# Designing a minibinder against a DUF1492 protein

The target is a DUF1492 domain-containing protein from Megasphaera elsdenii.

Target sequence: MSEAEEYLNTIRRLDARLRVKEHERKRLEDDICSLSAIDYSNSHVAGGKPLDISDKIARLDDIIRRANEEWDAFIDRRAEAASLIEQIEDPDQRDVLMGYYVWCFSWADVMADIGVGKTKLFELKRDAMAHFEVIYAKNAAFLKLRTQTDKDELERNGAN

Starting binder: MEEMKGMTIEQAIQFLRMGSEYLRKQIEILDEGKKTGDLDEVIRKLKELKEEYFRQREEFLKKV

Predicted starting complex, target first:
């Protein structure tokens, strides 16, 4: 996998990570709702409370805080990638990369949106990536640092 | 958890529900943008949502 493709692919990994956190958020919120049916209304979070609900509150707070910390960078990366992709002259090639890497569609959804089959999609993706690699190379040091920053964030938050 | 120090369990749950709703709405705005392909509109809507969330969060924390 080229450095240019790795840069784009990291956006998809960030998207997948955030969707896992959203799933975990919903699960923990449901758990807290069930436990809050026990009357804890006069207990402070920092003292005297059952360990189980305090643990779930702390875990939910961590998920929300970490998701919000990485959200702005995640949106900035999509916008940055989009600005680079816009430099590709062929609109079908742009649409392939935008759909898969920026909007994080499946390849099936990309094919349906553009109106092409697998053979044409492979050709478009190959040609689009070749053009993107040239564009990426003009900014390689900067964009490599972006990729490393995002990979470090994925590793730190993936420990959950 | 620094922000939640001194909160009752019920206050902490209310605080977390604001943050939970903020995350859910961010994802919803992004997913709605997929239908139009208009990333600039997504960014604009996210900025408005963020401003409203942090205003509500600040108001809540003043009551604690």
């Amino acid at each position: 996998m080229s450095e240019a493709e790795e840069y784009l692919n990291t956006i998809r990994r960030l998207d997948a990570r955030l969707r896992v956190k959203e799933h975990e958020r919903k699960r923990l919120e449901d758990d807290i709702c069930s436990l809050s049916a026990i009357d804890y209304s006069n207990s402070h979070v920092a003292g005297g409370k059952p360990l189980d609900i305090s643990d779930k509150i702390a875990r939910l707070d961590d998920i929300i805080r970490r998701a919000n910390e990485e959200w702005d960078a995640f949106i900035d990366r999509r916008a940055e990638a989009a600005s680079l992709i816009e430099q590709i002259e062929d609109p079908d090639q742009r649409d392939v990369l935008m759909g898969y890497y920026v909007w994080c569609f499946s390849w099936a959804d990309v094919m349906a949106d553009i109106g092409v089959g697998k053979t044409k999609l492979f050709e478009l993706k190959r040609d689009a990536m070749a053009h993107f690699e040239v564009i990426y190379a003009k900014n390689a040091a900067f964009l490599k640092l972006r990729t490393q920053t995002d990979k470090d964030e994925l590793e730190r938050n993936g420990a959950n | 958890m620094e922000e939640m120090k001194g909160m009752t369990i019920e206050q902490a749950i209310q605080f977390l529900r604001m943050g939970s709703e903020y995350l859910r709405k961010q994802i919803e705005i992004l997913d709605e943008g997929k239908k139009t392909g208009d990333l600039d509109e997504v960014i604009r809507k996210l900025k408005e949502l963020k401003e409203e969330y942090f205003r509500q969060r600040e108001e809540f924390l003043k009551k604690v």

Every structure and outcome here is a model's prediction, and none has been tested by experiment.

## Round 1: A12G

Q: What happens when A12, in the binder's first helix, becomes glycine?

A: The design is inferior by the score, so alanine stays. A12 only grazes target I57, and glycine grazes I53 and I57. Nearby contacts rearrange, and binder M1 loses its backbone hydrogen bond to target D61. Glycine's flexibility may weaken the helix.

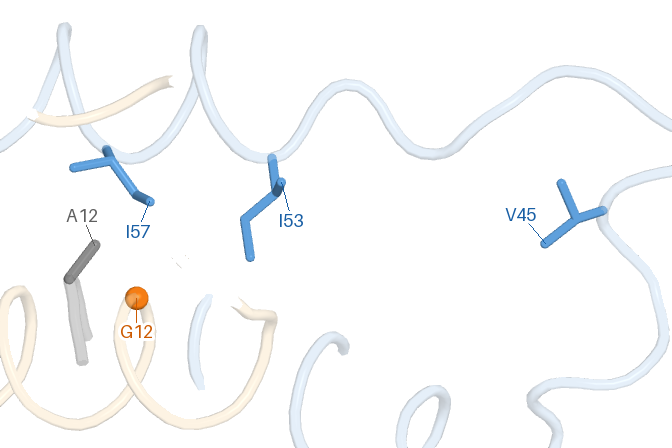
A12G near target V45, I53 and I57, with the old side chain gray, the new one orange and target residues blue. Dashes in these pictures mark polar contacts in a single prediction; the discussion ignores those that don't recur across predictions.

## Round 2: I27F, L39Q, E48A

Q: How does the binder fare with I27F in helix 1 and L39Q and E48A in helix 2?

A: The trio is expected to enhance affinity and becomes the running best. F27 keeps isoleucine's contacts with target E22 and W71, and its larger ring also reaches L18 and R19. Q39 trades packing on target A79 and W103 for hydrogen bonds to R78, including its backbone. Position 48 has no steady contact either way. No single change can claim the gain.

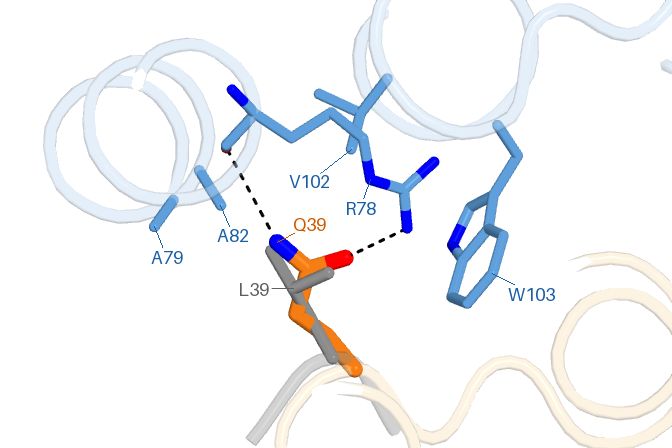
L39Q with target R78, A79, A82, V102 and W103.

## Round 3: R24K

Q: Does it matter whether position 24 in helix 1 is arginine or lysine?

A: The change is predicted to be tolerated, with no clear gain, and the running best stands. Both positive side chains merely brush target E22 and R25. Binder S20 gains a hydrogen bond to target R25 without evident benefit.

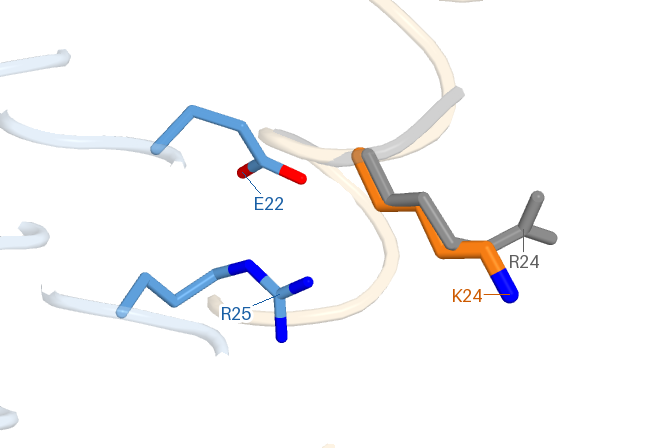
R24K beside target E22 and R25.

## Round 4: S20V

Q: What does valine do in place of S20, midway along helix 1?

A: It is predicted to be severely damaging and is dropped. Serine packs against target R25 and hydrogen-bonds to E29. Valine touches both, plus I32 and I64, but cannot make that bond. The extra contacts apparently do not compensate for replacing a small polar group between charged residues.

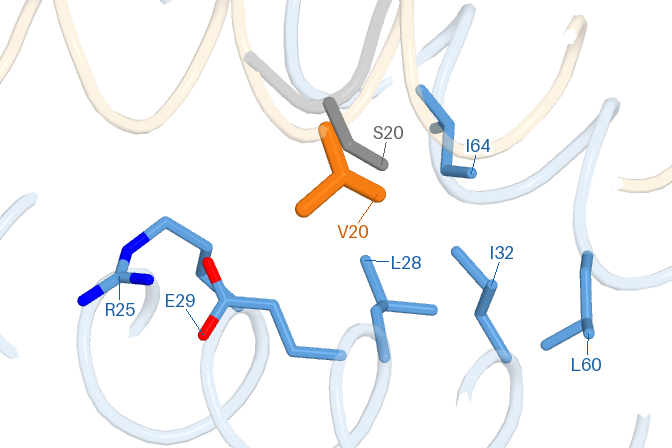
S20V among target R25, L28, E29, I32, L60 and I64.

## Round 5: A12M, S20Y, Q39W

Q: What follows from three larger side chains, A12M and S20Y in helix 1 and Q39W in helix 2?

A: This design is inferior to the running best by the score and is set aside. M12 only skims target I57, where alanine now packs. Y20 hydrogen-bonds to target R25 instead of E29. W39 spreads over target R78, A79, A82, M98, V102 and W103 but gives up glutamine's hydrogen bonds. The lost polar contacts may outweigh the added packing.

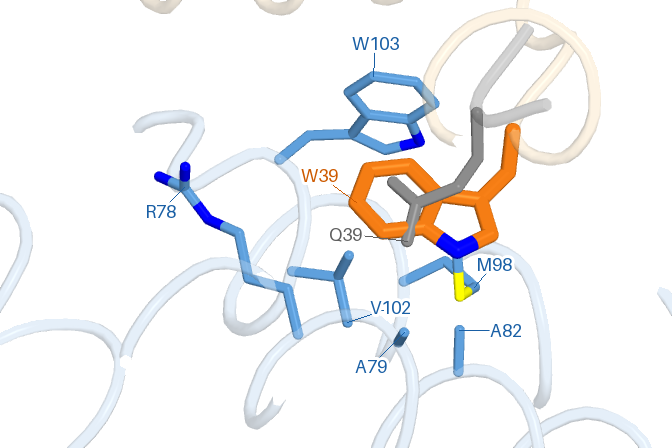
Q39W against target R78, A79, A82, M98, V102 and W103.

## Round 6: R17I, S20A, R24M

Q: Suppose three polar residues in helix 1 turn nonpolar, through R17I, S20A and R24M?

A: Affinity is expected to fall sharply, so none is kept. I17 loses arginine's glancing contact with target E29, while M24 settles against target R25. A20 touches both but has no hydroxyl to bond with E29. That echoes S20V, although removing two positive charges could also matter.

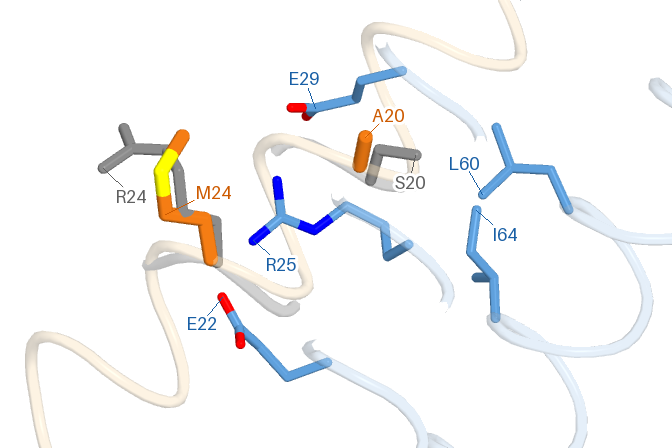
S20A and R24M with target E22, R25, E29, L60 and I64.

## Round 7: L23M

Q: How does methionine compare with leucine at position 23 in helix 1?

A: L23M is predicted to be advantageous and joins the running best. Leucine rests on target R25 and A67, and methionine adds K21, E22 and I64. Its longer, unbranched chain probably fits better between these two target helices, lying along the carbon stems of the charged residues.

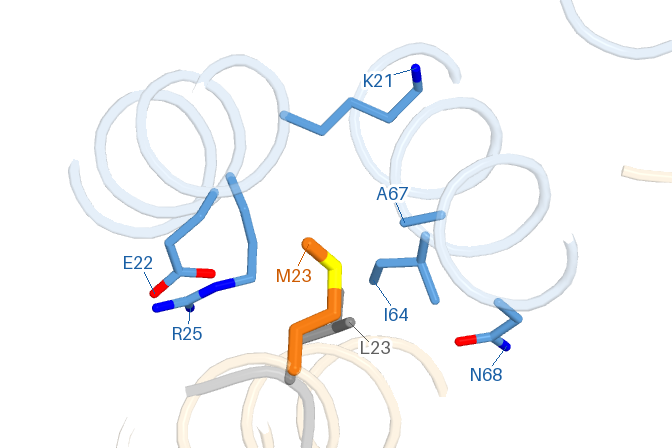
L23M amid target K21, E22, R25, I64, A67 and N68.

## Round 8: I9F, V42W, K47I

Q: What comes of I9F in helix 1, with V42W and K47I in helix 2?

A: The result is far inferior by the score and is discarded. F9 extends beyond target I53 to S36 and Y40, and W42 beyond target W103 to I75 and R78. Neither residue at 47 holds a steady contact. Binder M1 loses target A58 and D61, and binder I13 loses target I32, so the rings may be pushing other contacts out of place.

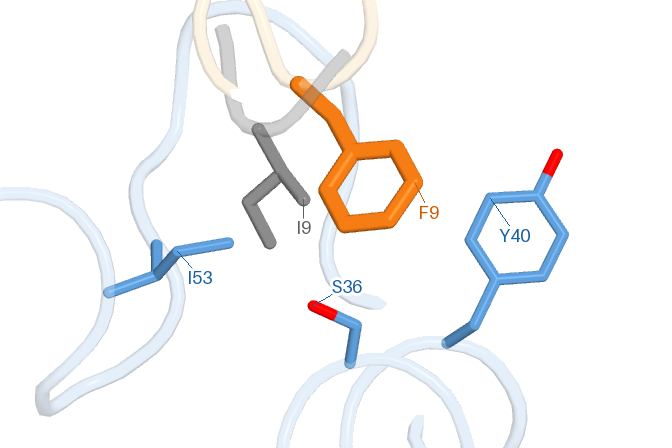
I9F near target S36, Y40 and I53, with the old binder laid onto the new pose.

## Round 9: D31E

Q: What is the effect of lengthening D31, late in helix 1, to glutamate?

A: The change is expected to reduce affinity, and aspartate remains. Both acids form a salt bridge with target R19, so the contacts do not explain the difference.

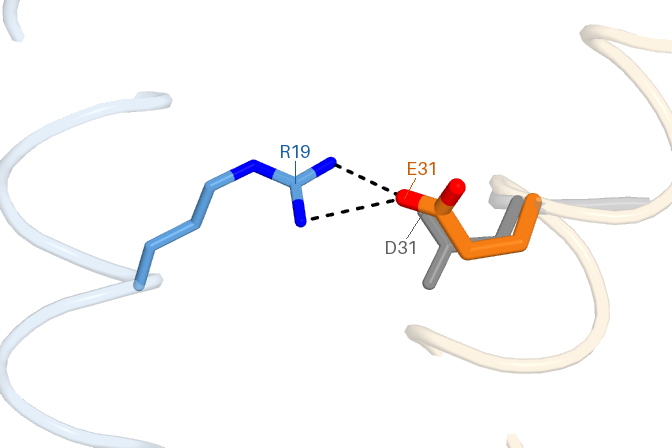
D31E beside target R19.

## Round 10: M1K, E10N, L16I, F27N

Q: Where do M1K at the N-terminus and E10N, L16I and F27N in helix 1 leave the design?

A: They leave it about level by the score and are not adopted. K1 loses the backbone bond to target D61. N27 hydrogen-bonds to target E22 but abandons L18, R19 and W71, and binder D31 loses its salt bridge. In exchange, N10 bonds to target Y40 and binder R17 pairs with target E29. I16 keeps target L60 and D61 while swapping I57 for I64. Gains and losses may cancel.

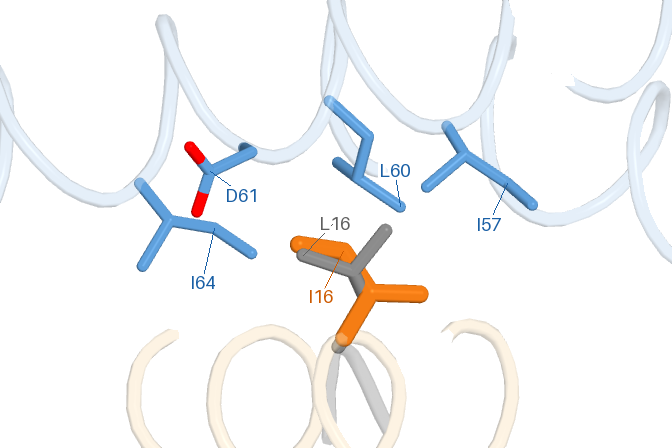
L16I with target I57, L60, D61 and I64.

## Round 11: M4N, I9L, L30M, K47I

Q: What about M4N in the opening loop, I9L and L30M in helix 1, and K47I in helix 2?

A: The set is predicted to be very damaging and goes no further. N4 lets go of target D61, L9 moves from target I53 to D39, and binder M1 loses its contacts. M30 adds target W71 and R78 to F74, while position 47 still has no steady partner. A loosened N-terminus is one plausible cause.

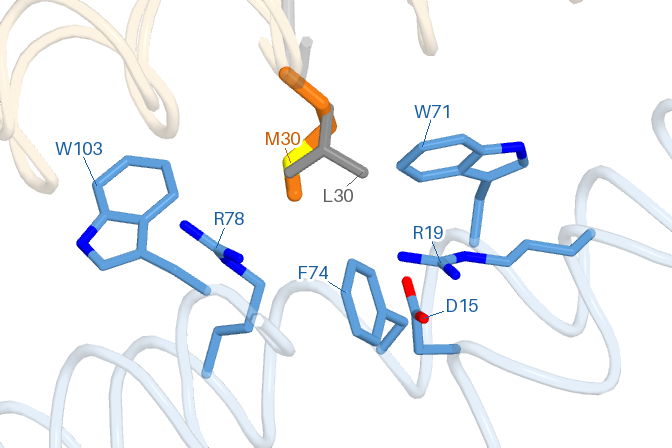
L30M among target D15, R19, W71, F74, R78 and W103.

## Round 12: E10D, Y22R, F27Y, D31N

Q: How do E10D, Y22R, F27Y and D31N, all in helix 1, work together?

A: They are expected to reduce affinity, leaving the running best unchanged. R22 stays on target N68 and adds a salt bridge to D72, Y27 bonds to the backbone of target L18 and R19, and position 10 has no steady contact. However, neutral N31 forfeits the salt bridge to target R19, binder Q26 loses its bond to target W71, and binder M23 loses target K21 and E22. The new bonds seem not to repay those losses.

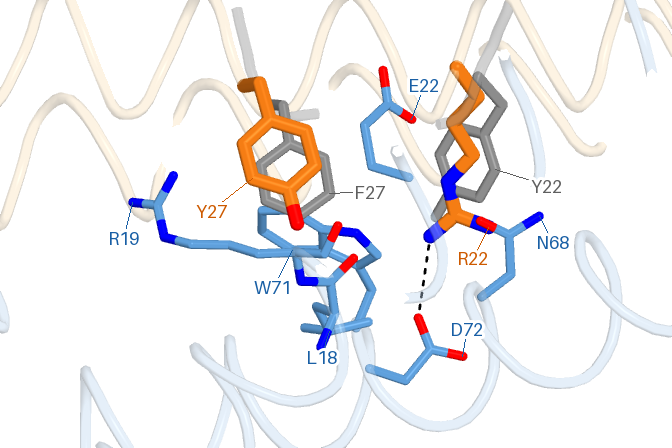
F27Y and Y22R with target L18, R19, E22, N68, W71 and D72.

## Round 13: L16Y, Q26T, F27V, D38E

Q: What results from L16Y, Q26T and F27V in helix 1, plus D38E in the loop between the helices?

A: The design is far inferior by the score and is rejected. Its placement on the target is too uncertain to assign contacts. Beforehand, L16 lies on target I57, L60 and D61, Q26 and F27 both engage target W71, and D38 grazes target W103. Altering several contact points at once may simply be too disruptive.

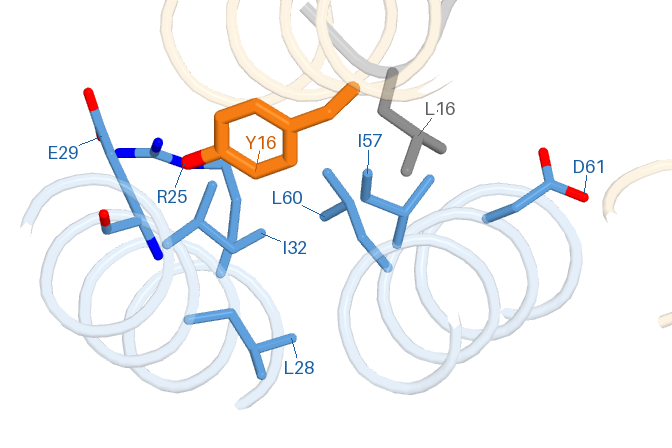
L16Y near target R25, L28, E29, I32, I57, L60 and D61.

## Round 14: M1S, R24K, L30N, Q39E

Q: What happens with M1S at the N-terminus, R24K and L30N in helix 1, and Q39E in helix 2?

A: This combination is superior by the score and becomes the running best. S1 keeps the backbone bond to target D61, adds another hydrogen bond to it, and packs on R65 rather than A58. N30 leaves target F74 to rest on W71 and bond to R78. E39 replaces glutamine's hydrogen bonds to target R78 with a salt bridge and touches M98. K24 remains peripheral and was neutral alone, so the other three probably supply the gain.

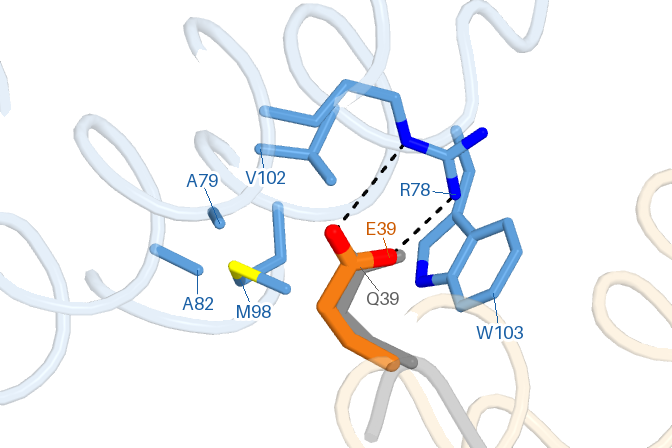
Q39E with target R78, A79, A82, M98, V102 and W103.

## Round 15: S1N, E2N, F27R, N30M

Q: How does the binder respond to S1N and E2N at its N-terminus and F27R and N30M in helix 1?

A: A large loss of affinity is predicted, and all four are dropped. The binder shifts on the target. N1 loses the bonds to target D61, while position 2 has no steady contact. R27 pairs with target D15 and E22 but brings positive charge close to R19. M30 packs more widely yet cannot keep asparagine's bond to target R78. Repulsion and lost bonds may both contribute.

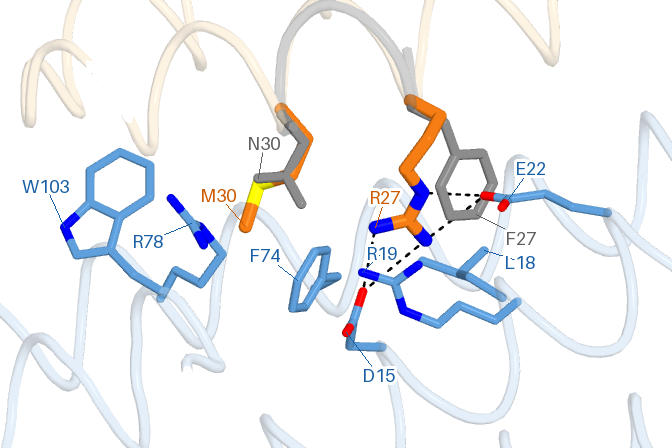
F27R and N30M with target D15, L18, R19, E22, F74, R78 and W103.

## Round 16: L16G, S20L, N30Y

Q: What do L16G, S20L and N30Y do along helix 1?

A: They are predicted to be highly damaging, so the running best holds. G16 has no side chain to replace leucine's packing on target I57, L60 and D61. L20 reaches target L28 and L60 but loses serine's bonds to R25 and E29. Y30 bonds to target D15 instead of R78 and contacts W71, F74 and W103. Any of these changes could be costly.

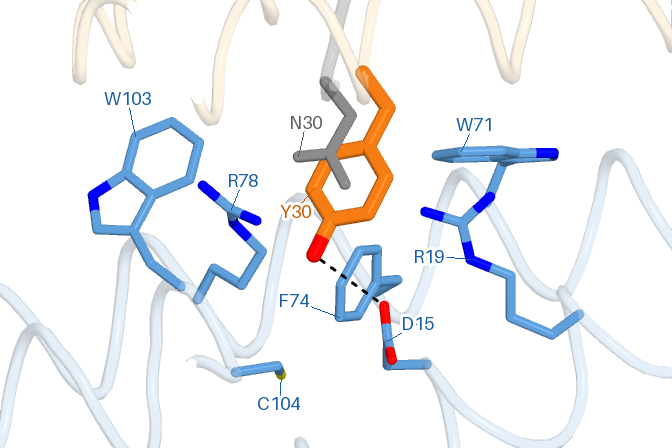
N30Y among target D15, R19, W71, F74, R78, W103 and C104.

## Round 17: K24Q, Q26I, N30T, E39D

Q: What is the outcome of K24Q, Q26I and N30T in helix 1, with E39D in helix 2?

A: They are expected to reduce affinity greatly and are not retained. Q24 stays peripheral. I26 still packs on target W71 but cannot hydrogen-bond to it, and T30 only brushes target W71, R78 and W103. The shorter D39 preserves the salt bridge to target R78, though it packs on W103 instead of R78 and M98. The two lost hydrogen bonds are plausible causes.

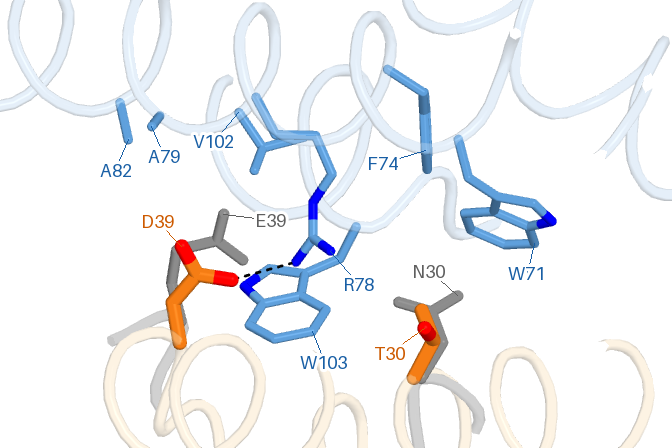
E39D and N30T with target W71, F74, R78, A79, A82, V102 and W103.

## The final design

The best design comes from round 14 and carries M1S, L23M, R24K, I27F, L30N, L39E and E48A. It is far superior to the start by the score, and its interface is predicted with confidence.

Final binder: SEEMKGMTIEQAIQFLRMGSEYMKKQFEINDEGKKTGDEDEVIRKLKALKEEYFRQREEFLKKV

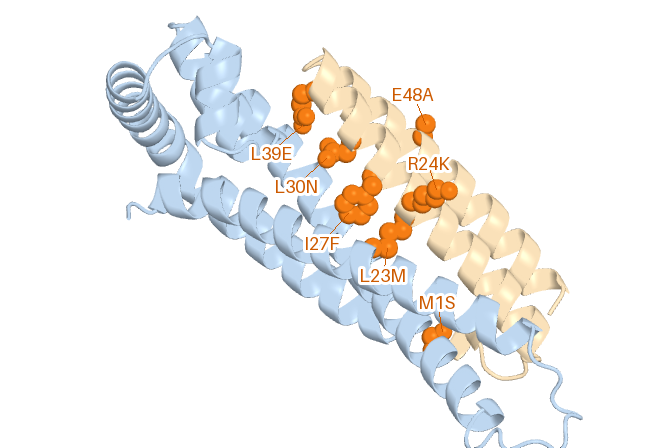
The final complex, with the target pale blue, the binder pale orange and side chains that differ from the start as orange spheres.

## What this target wants

The predictions favor nonpolar packing interspersed with well-placed polar groups. Binder I13 and L16 cover the patch around target I32, I57 and L60, while V42, I43 and L46 meet target W71, I75, A79 and W103. Flexible methionine suits binder position 23, the only gain traced to a single change. Phenylalanine at 27 spans target L18 to W71, although a design with asparagine there holds level.

Among the binder's polar positions, the models favor serine at 20 facing target R25 and E29, serine at 1 beside target D61, and glutamine at 26 on target W71. Binder N30 and E39 share target R78, and binder K50 pairs with target D72. Aspartate is preferred to glutamate at 31, while 24 accepts arginine or lysine. Most of these preferences rest on grouped changes and remain tentative.

The predictions argue against glycine at binder positions 12 and 16, replacing S20, and probably adding positive charge near target R19. They also discourage bulk for its own sake, since larger side chains repeatedly touch more of the target in designs that fare worse.